User: What chemical problem does a binder face on this bacterial IS3/IS911 family transposase?

The target sequence is: MSKKRTNYSSAFKTKLVLELLQNESTLAQIASKHNILPQNLVNWKKIFLANAEIAMESSKAVKEYKEELIKSQEQNERLTTLVGKVTVEKEWLAKKLKSIKPPQFQTTS

The starting minibinder is: SAQELADLKDFIGKMRRELQEKKDIHENLYGDSNSGRARAMRQFFRDMEDFLDASARYVAAAQAAL

Modelled complex:
Amino acid sequence: MSKKRTNYSSAFKTKLVLELLQNESTLAQIASKHNILPQNLVNWKKIFLANAEIAMESSKAVKEYKEELIKSQEQNERLTTLVGKVTVEKEWLAKKLKSIKPPQFQTTS
Amino acid sequence: SAQELADLKDFIGKMRRELQEKKDIHENLYGDSNSGRARAMRQFFRDMEDFLDASARYVAAAQAAL
């Protein structure tokens, strides 16, 4: 019994979702017929429908989406690099401050 | 030493300027965003500002004790 960690191909998932949308079999019947968890088919249907508009997009529109994603990735990498630098500087400063006697200890009283 | 504390004060000042420059850039690009990433970055800037403020007070108190 190994259905739980099975990696289903996109072609297989699509076939089952299209079968479900034909309304000739219930979700339970399709899940039973193919020996999959009904929740998987629910999730695959949701993903399929959520991305159907994008799947119908022209190649130009897809290229524009890819370009925006790359630009966003580059901005994220720049921010991550800056956060890393400041974090290293913070750690260095914290260590240097710990090596100095506390101001409270340095006062007379 | 007095020179060590002065060096630390200068380093804190450089960190403040760097942080403020990046904070300004982030605010210009994402100031109206309410995404989880934008909120996390604002929290990062606040946390770092607080750390630098506390560090500056510690150094100033140490300088006054010399």
């Amino acid at each position: 019994m190994s259905k739980k960690r099975t990696n289903y191909s996109s072609a297989f998932k699509t076939k089952l979702v299209l079968e479900l949308l034909q309304n000739e079999s219930t979700l339970a019947q399709i899940a039973s017929k193919h020996n999959i968890l009904p929740q998987n088919l629910v999730n695959w249907k949701k993903i399929f429908l959520a991305n159907a508009e994008i799947a119908m997009e022209s190649s130009k529109a897809v290229k524009e989406y890819k370009e925006e994603l790359i630009k966003s990735q580059e901005q994220n990498e720049r921010l991550t690099t800056l956060v890393g630098k400041v974090t290293v500087e913070k750690e260095w400063l914290a260590k240097k401050l710990k090596s100095i006697k506390p101001p409270q200890f340095q006062t007379t009283s | 030493s007095a020179q060590e504390l002065a060096d630390l004060k200068d380093f804190i000042g450089k960190m403040r300027r760097e942080l403020q420059e990046k904070k300004d850039i982030h605010e210009n690009l994402y100031g109206d965003s309410n995404s989880g990433r934008a909120r996390a970055m604002r929290q990062f800037f606040r946390d770092m500002e607080d750390f630098l403020d506390a560090s500056a007070r510690y150094v100033a108190a140490a300088q006054a004790a010399l």

Model: The site is a long helix and the loop after it, where leucines and valines lie among charged and polar side chains. A binder must cover the greasy stripe while accommodating those neighbors, and this one uses two helices. Its positions run to 66, so higher numbers belong to the target. All structures and binding changes here are computed by a model, not measured.

User: What does K to R at position 9 do?

Model: It is computed to be neutral. Neither side chain keeps hold of the target from this spot on the first helix, and the charge is unchanged. The starting design remains the current lead.

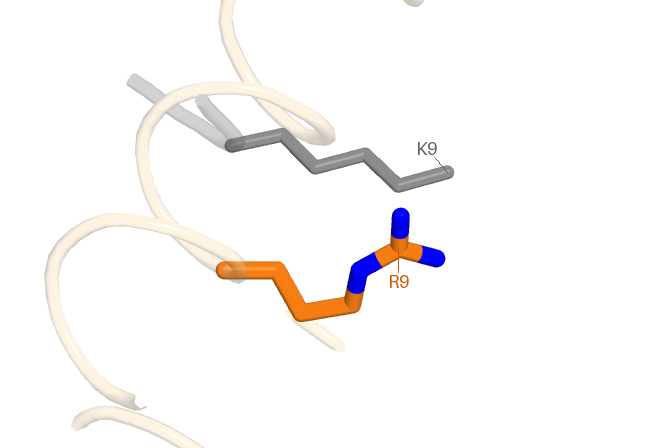
K to R at position 9 appears with the old side chain gray and the new one orange; target residues, blue in close-ups, are too distant to draw. The close-ups each come from a single predicted structure, whose polar contacts are dashed; a bond that most other predictions lack is treated as absent in the text.

User: And F to V at position 11 with Y to L at position 58?

Model: The pair is expected to hurt and is dropped. The binder's F11 lies against E89, W92 and L93, while Y58, on the second helix, covers L97, I100, P102 and P103 and hydrogen bonds to the I100 backbone. Smaller side chains may cover too little, but the variant cannot be placed reliably, and neither mutation can be blamed alone.

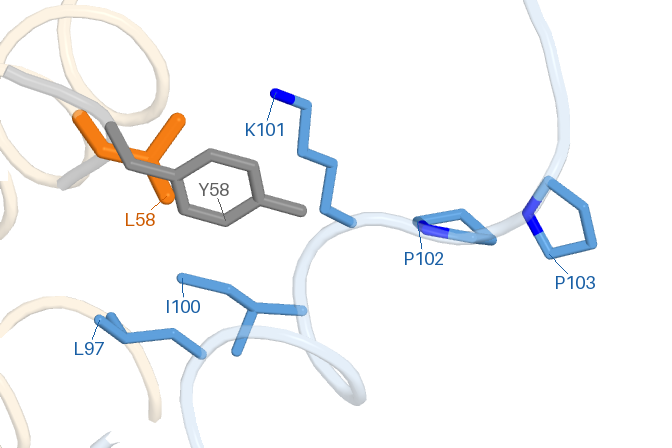
Y to L at position 58 is shown with target L97 and I100 through P103.

User: What about F to Q at position 51?

Model: This mutation is computed to be unfavorable. F51 rests on the target's K90, L93 and A94. The variant's placement is uncertain, but a polar amide is probably a poor substitute for a ring on that largely nonpolar patch. Phenylalanine stays.

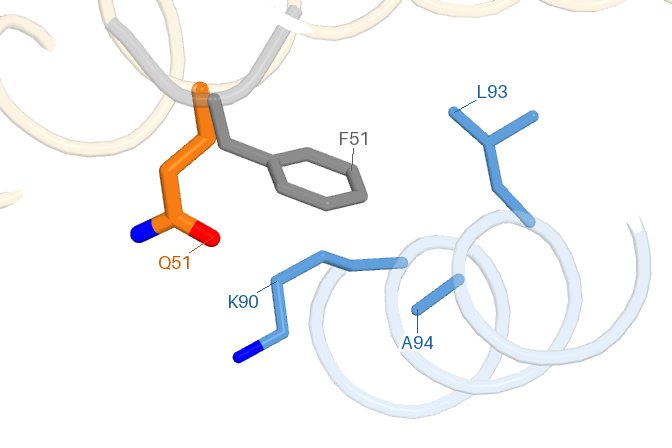
F to Q at position 51 is shown with target K90, L93 and A94.

User: How does F to Y at position 11 fare?

Model: Little change is expected. Tyrosine keeps the contact with W92, though not those with E89 and L93, so an aromatic ring beside the target's tryptophan may be enough. The current lead keeps F11.

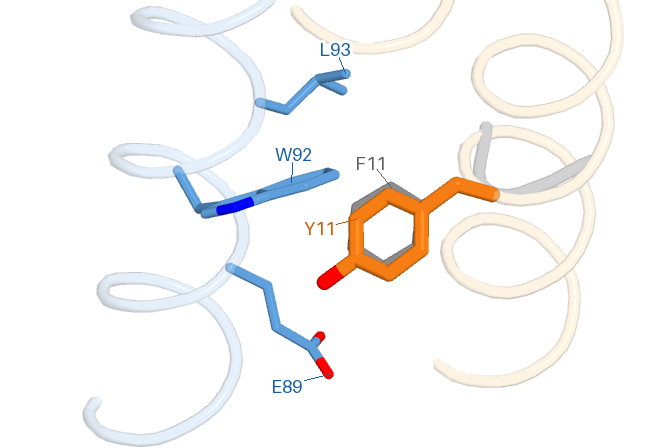
F to Y at position 11 appears beside target E89, W92 and L93.

User: What of E to V at position 18 with V to E at position 59?

Model: Together they are expected to hurt, and neither is kept. E18 forms a salt bridge with K85, despite the like charge of nearby E89, and V59 grazes L97. The variant has no dependable modelled arrangement, so the cost could lie in the lost bridge, the new charge near a leucine, or both.

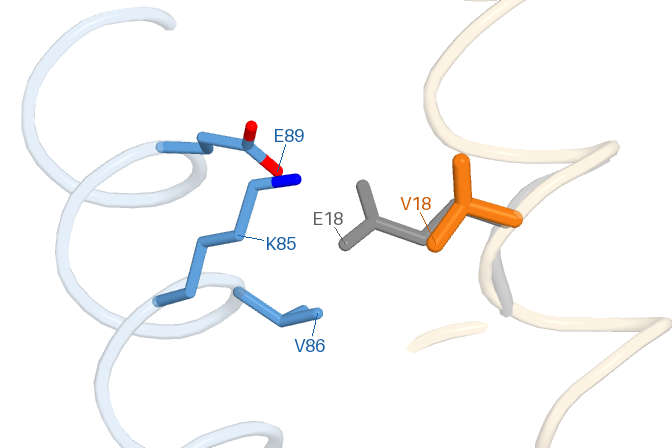
E to V at position 18 is overlaid on the earlier pose, with target K85, V86 and E89.

User: And R to G at position 37 with Y to H at position 58?

Model: The computed effect is neutral, so the current lead stands. Glycine gives up R37's hydrogen bond to N76, while the binder's Y30 gains one there. Histidine keeps L97 and P102 but loses I100 and P103. The new bond may offset these losses, or they may matter little.

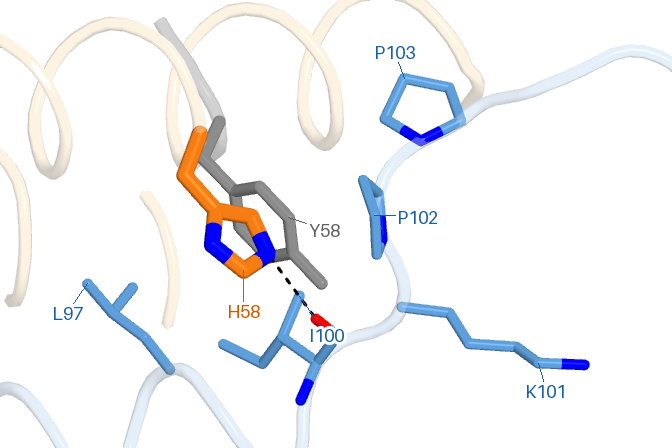
Y to H at position 58 is shown with target L97 and I100 through P103.

User: What happens with L to I at position 19?

Model: It is expected neither to help nor to hurt. Isoleucine settles against V86, which leucine only brushes, but the binder's A61 loses P103. That trade is not carried forward.

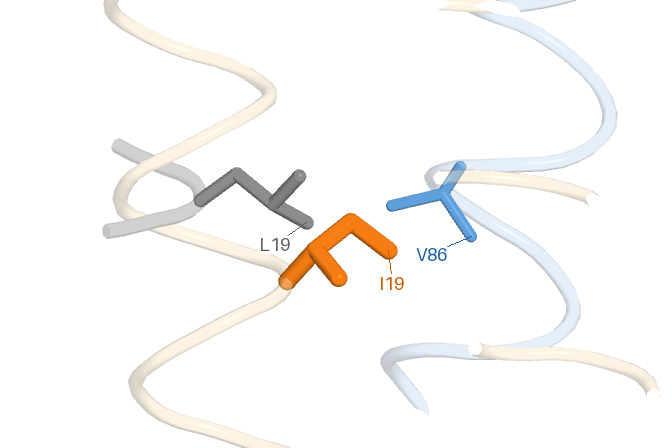
L to I at position 19 appears beside target V86.

User: How about I to Y at position 12 with Y to Q at position 30?

Model: That combination is computed to be unfavorable and is set aside. I12 sits against L93, and Y30 hydrogen bonds to Q75. A bulky tyrosine might crowd the first site, or a shorter glutamine miss the second, but without a trustworthy pose both are guesses.

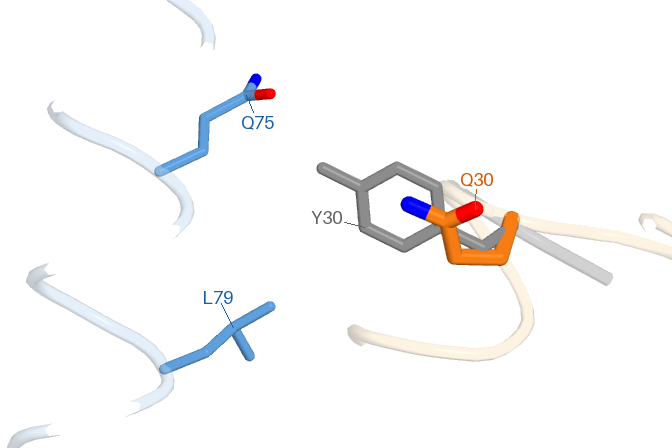
Y to Q at position 30 is overlaid on the earlier pose, with target Q75 and L79.

User: And H to L at position 26 with N to E at position 28?

Model: This variant is expected to help greatly and becomes the current lead. Neither original residue holds the target steadily. Now E28 forms a salt bridge with K71 and a hydrogen bond with Q75, while L26 skims L79. Nearby, the binder's I25 gains R78 and L79, and L29 gains S72. A carboxylate suits that lysine and amide, and may draw this end of the first helix in, although this variant cannot separate the two mutations.

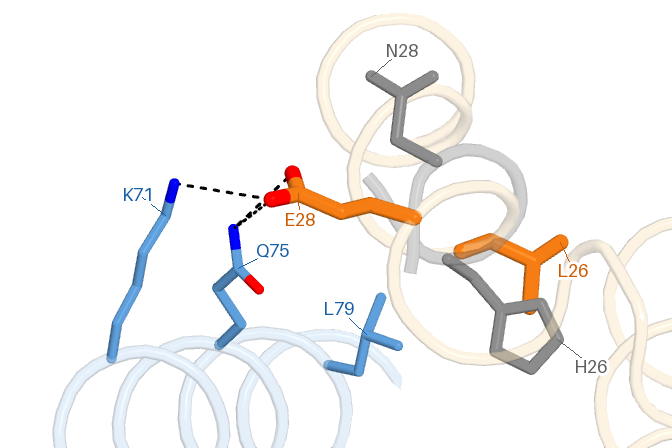
N to E at position 28 and H to L at position 26 appear with target K71, Q75 and L79, the old binder overlaid on the new pose.

User: What does K to A at position 22 do?

Model: It is computed to be favorable and joins the current lead. Alanine lies against L82, as lysine does. Elsewhere, the binder's K14 gains a salt bridge with E89, and E21 bridges to R78 and meets L82, while L29 loses L79 and F45 loses L82. Removing a long, positive side chain near the target's R78 plausibly lets the helices settle together differently.

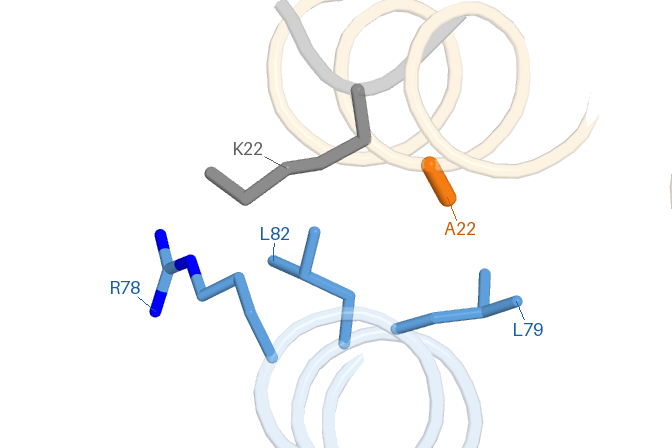
K to A at position 22 is shown with target R78, L79 and L82.

User: What about E to Q at position 28?

Model: No real change is expected, and E28 stays. Glutamine loses the salt bridge with K71 but keeps the hydrogen bond to Q75, which suggests that the charge is dispensable here.

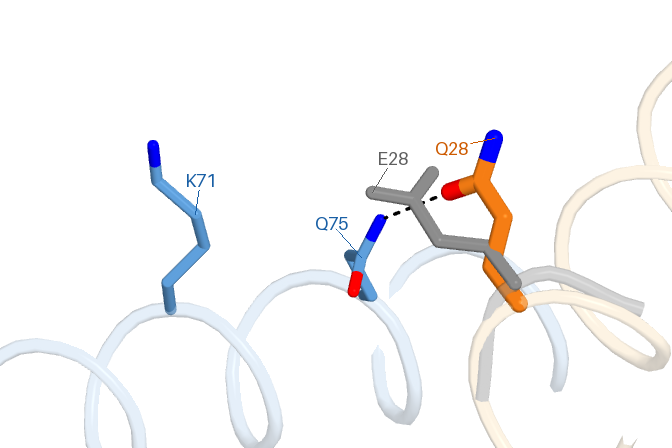
E to Q at position 28 appears beside target K71 and Q75.

User: And V to I at position 59 with A to V at position 61?

Model: The pair is computed to be neutral and is not adopted. The longer isoleucine reaches L97 more fully, while V61 loses alanine's contact with P103. The effects may cancel, or both may be small.

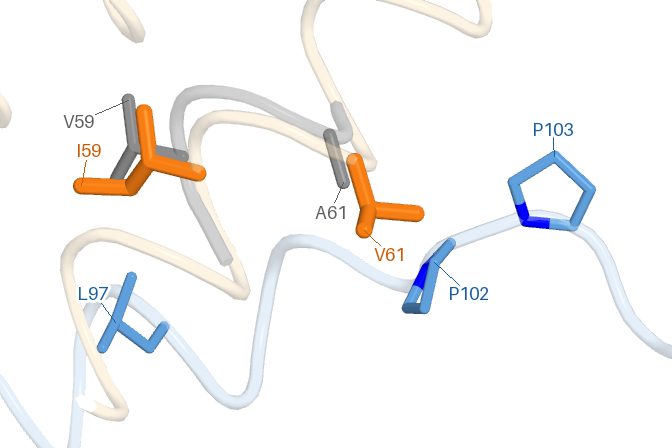
V to I at position 59 and A to V at position 61 appear with target L97, P102 and P103.

User: How does F to Y at position 44 fare?

Model: Predicted binding stays about level. The added hydroxyl bonds to T87, but the ring's contact with V83 goes, as does that of the binder's Y58 with I100. Exchanging nonpolar contact for a hydrogen bond seems to gain nothing, so F44 remains.

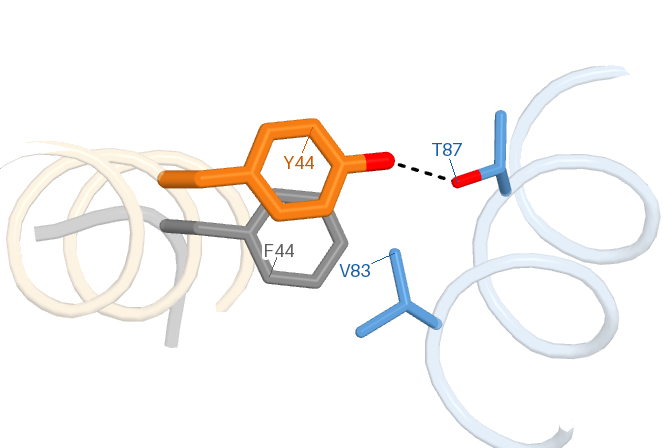
F to Y at position 44 is shown with target V83 and T87.

User: What of E to Y at position 18?

Model: It is expected to make little difference, and E18 is retained. Tyrosine still lies on L82 and K85, shedding both the attraction to K85 and the repulsion from E89, which may balance. The binder's Y30 also gains a hydrogen bond to N76, and F44 meets V86.

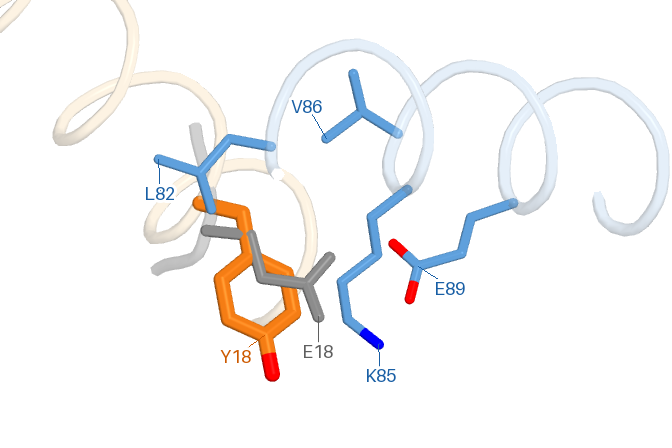
E to Y at position 18 appears with target L82, K85, V86 and E89.

User: And E to Q at position 4?

Model: This is computed to be neutral, leaving the current lead unchanged. The salt bridge to K96 disappears, while the binder's F44 picks up V86. An ion pair near a helix end may be worth little because water competes for both charges.

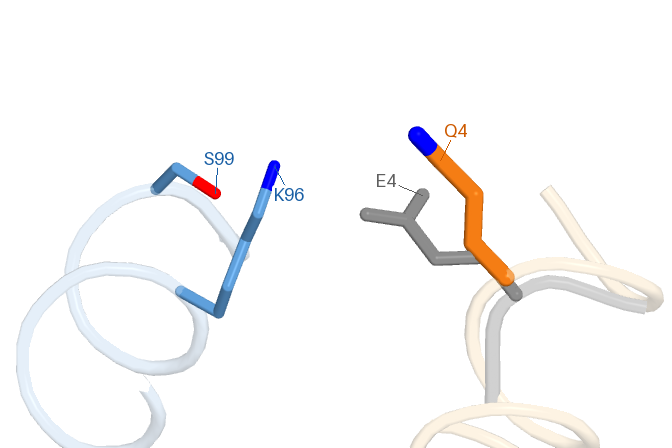
E to Q at position 4 is shown with target K96 and S99.

User: What happens with L to H at position 26?

Model: Restoring histidine is expected to help, and this variant becomes the current lead. Both side chains now rest on L79, and the binder's Y30 gains a hydrogen bond to N76. That bond also appears in neutral variants, so the contacts do not fully explain the gain. The result suggests that E28 drives the earlier paired improvement, though position 22 has since changed too.

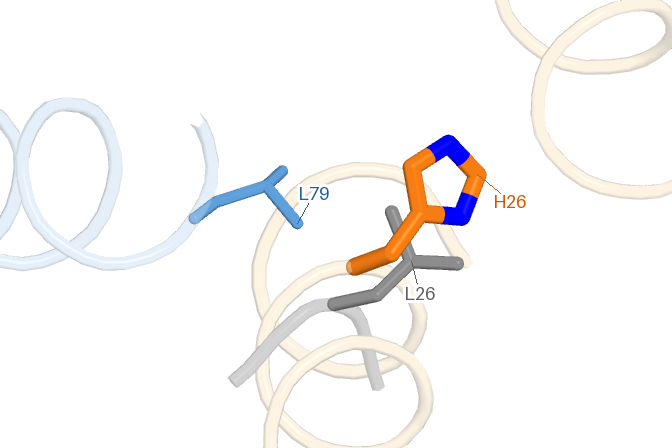
L to H at position 26 appears beside target L79.

User: How about Y to H at position 30?

Model: The expected effect is negligible, so Y30 stays. The shorter histidine only grazes N76 instead of bonding to it, while the binder's L5 gains I100. The hydrogen bond appears not to be essential.

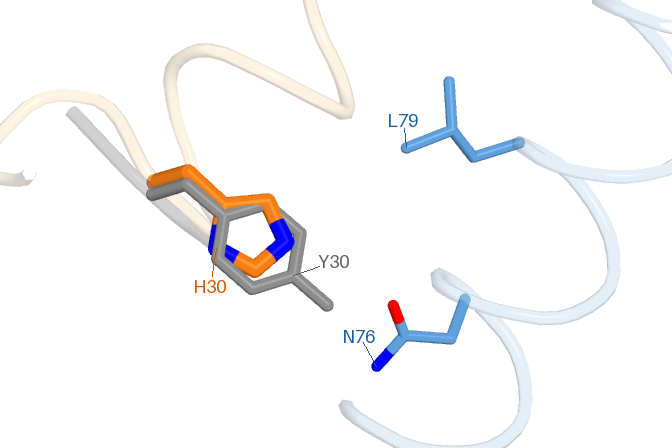
Y to H at position 30 is shown with target N76 and L79.

User: And Y to I at position 58?

Model: It is computed to be neutral and is not kept. Isoleucine holds L97 but loses I100, so a ring seems optional here. That casts suspicion on V11 in the earlier pairing with L58, without proving it responsible.

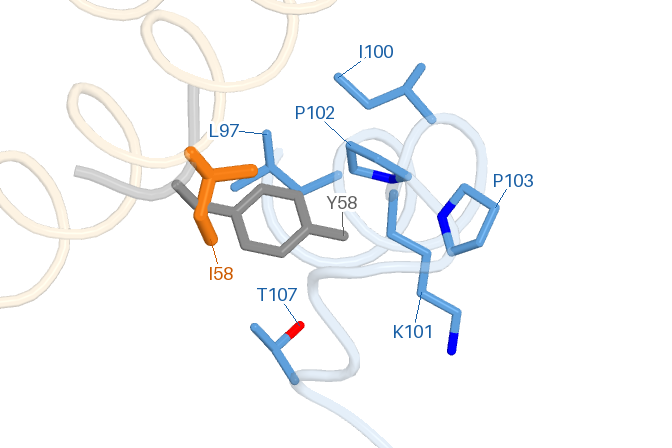
Y to I at position 58 appears with target L97, I100 through P103, and T107.

User: What does A to Y at position 65 do?

Model: Neither benefit nor harm is expected, and alanine stays. A65, at the tip of the second helix, has no lasting target contact, and even tyrosine scarcely reaches Q104, probably burying too little to matter.

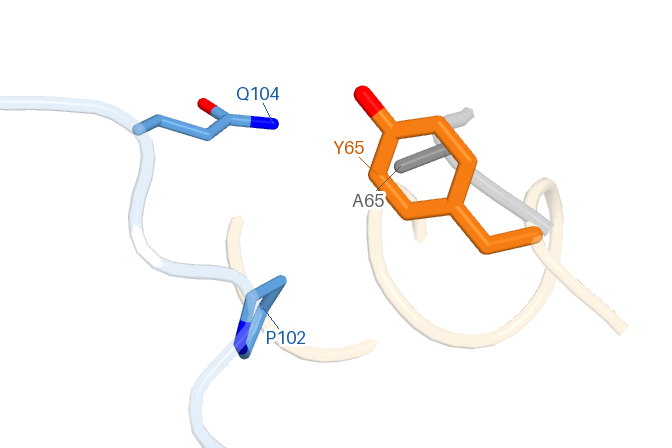
A to Y at position 65 is shown with target P102 and Q104.

User: Which design is best overall, and what does this target want?

Model: The best predicted design is: SAQELADLKDFIGKMRRELQEAKDIHEELYGDSNSGRARAMRQFFRDMEDFLDASARYVAAAQAAL

It carries K to A at position 22 and N to E at position 28, and is computed to be far more favorable than the start, with a confidently modelled interface.

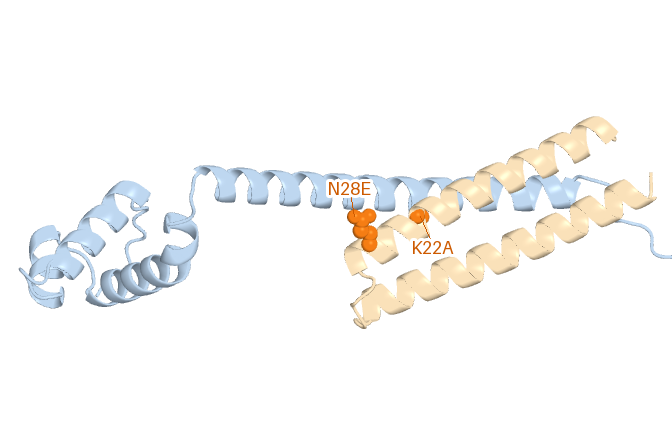
The final complex shows the target in pale blue and the binder in pale orange, with side chains that differ from the start as orange spheres.

The predictions favor a nonpolar face along the target helix: the binder's L8, F11 and I12 around W92 and L93, its M41, F44 and M48 along V83 and V86, and F51 over K90, L93 and A94. Positions 11 and 44 accept either phenylalanine or tyrosine, and position 58 accepts isoleucine against L97.

Along the first helix, they favor a small alanine at position 22 against L82, histidine over leucine at position 26, and glutamate or glutamine at position 28 to hydrogen bond with Q75. The salt bridges from positions 4, 18 and 28 each appear replaceable.

They disfavor glutamine at position 51 and, as pairs, V11 with L58, V18 with E59, and Y12 with Q30, although the uncertain poses of those variants leave the reasons tentative.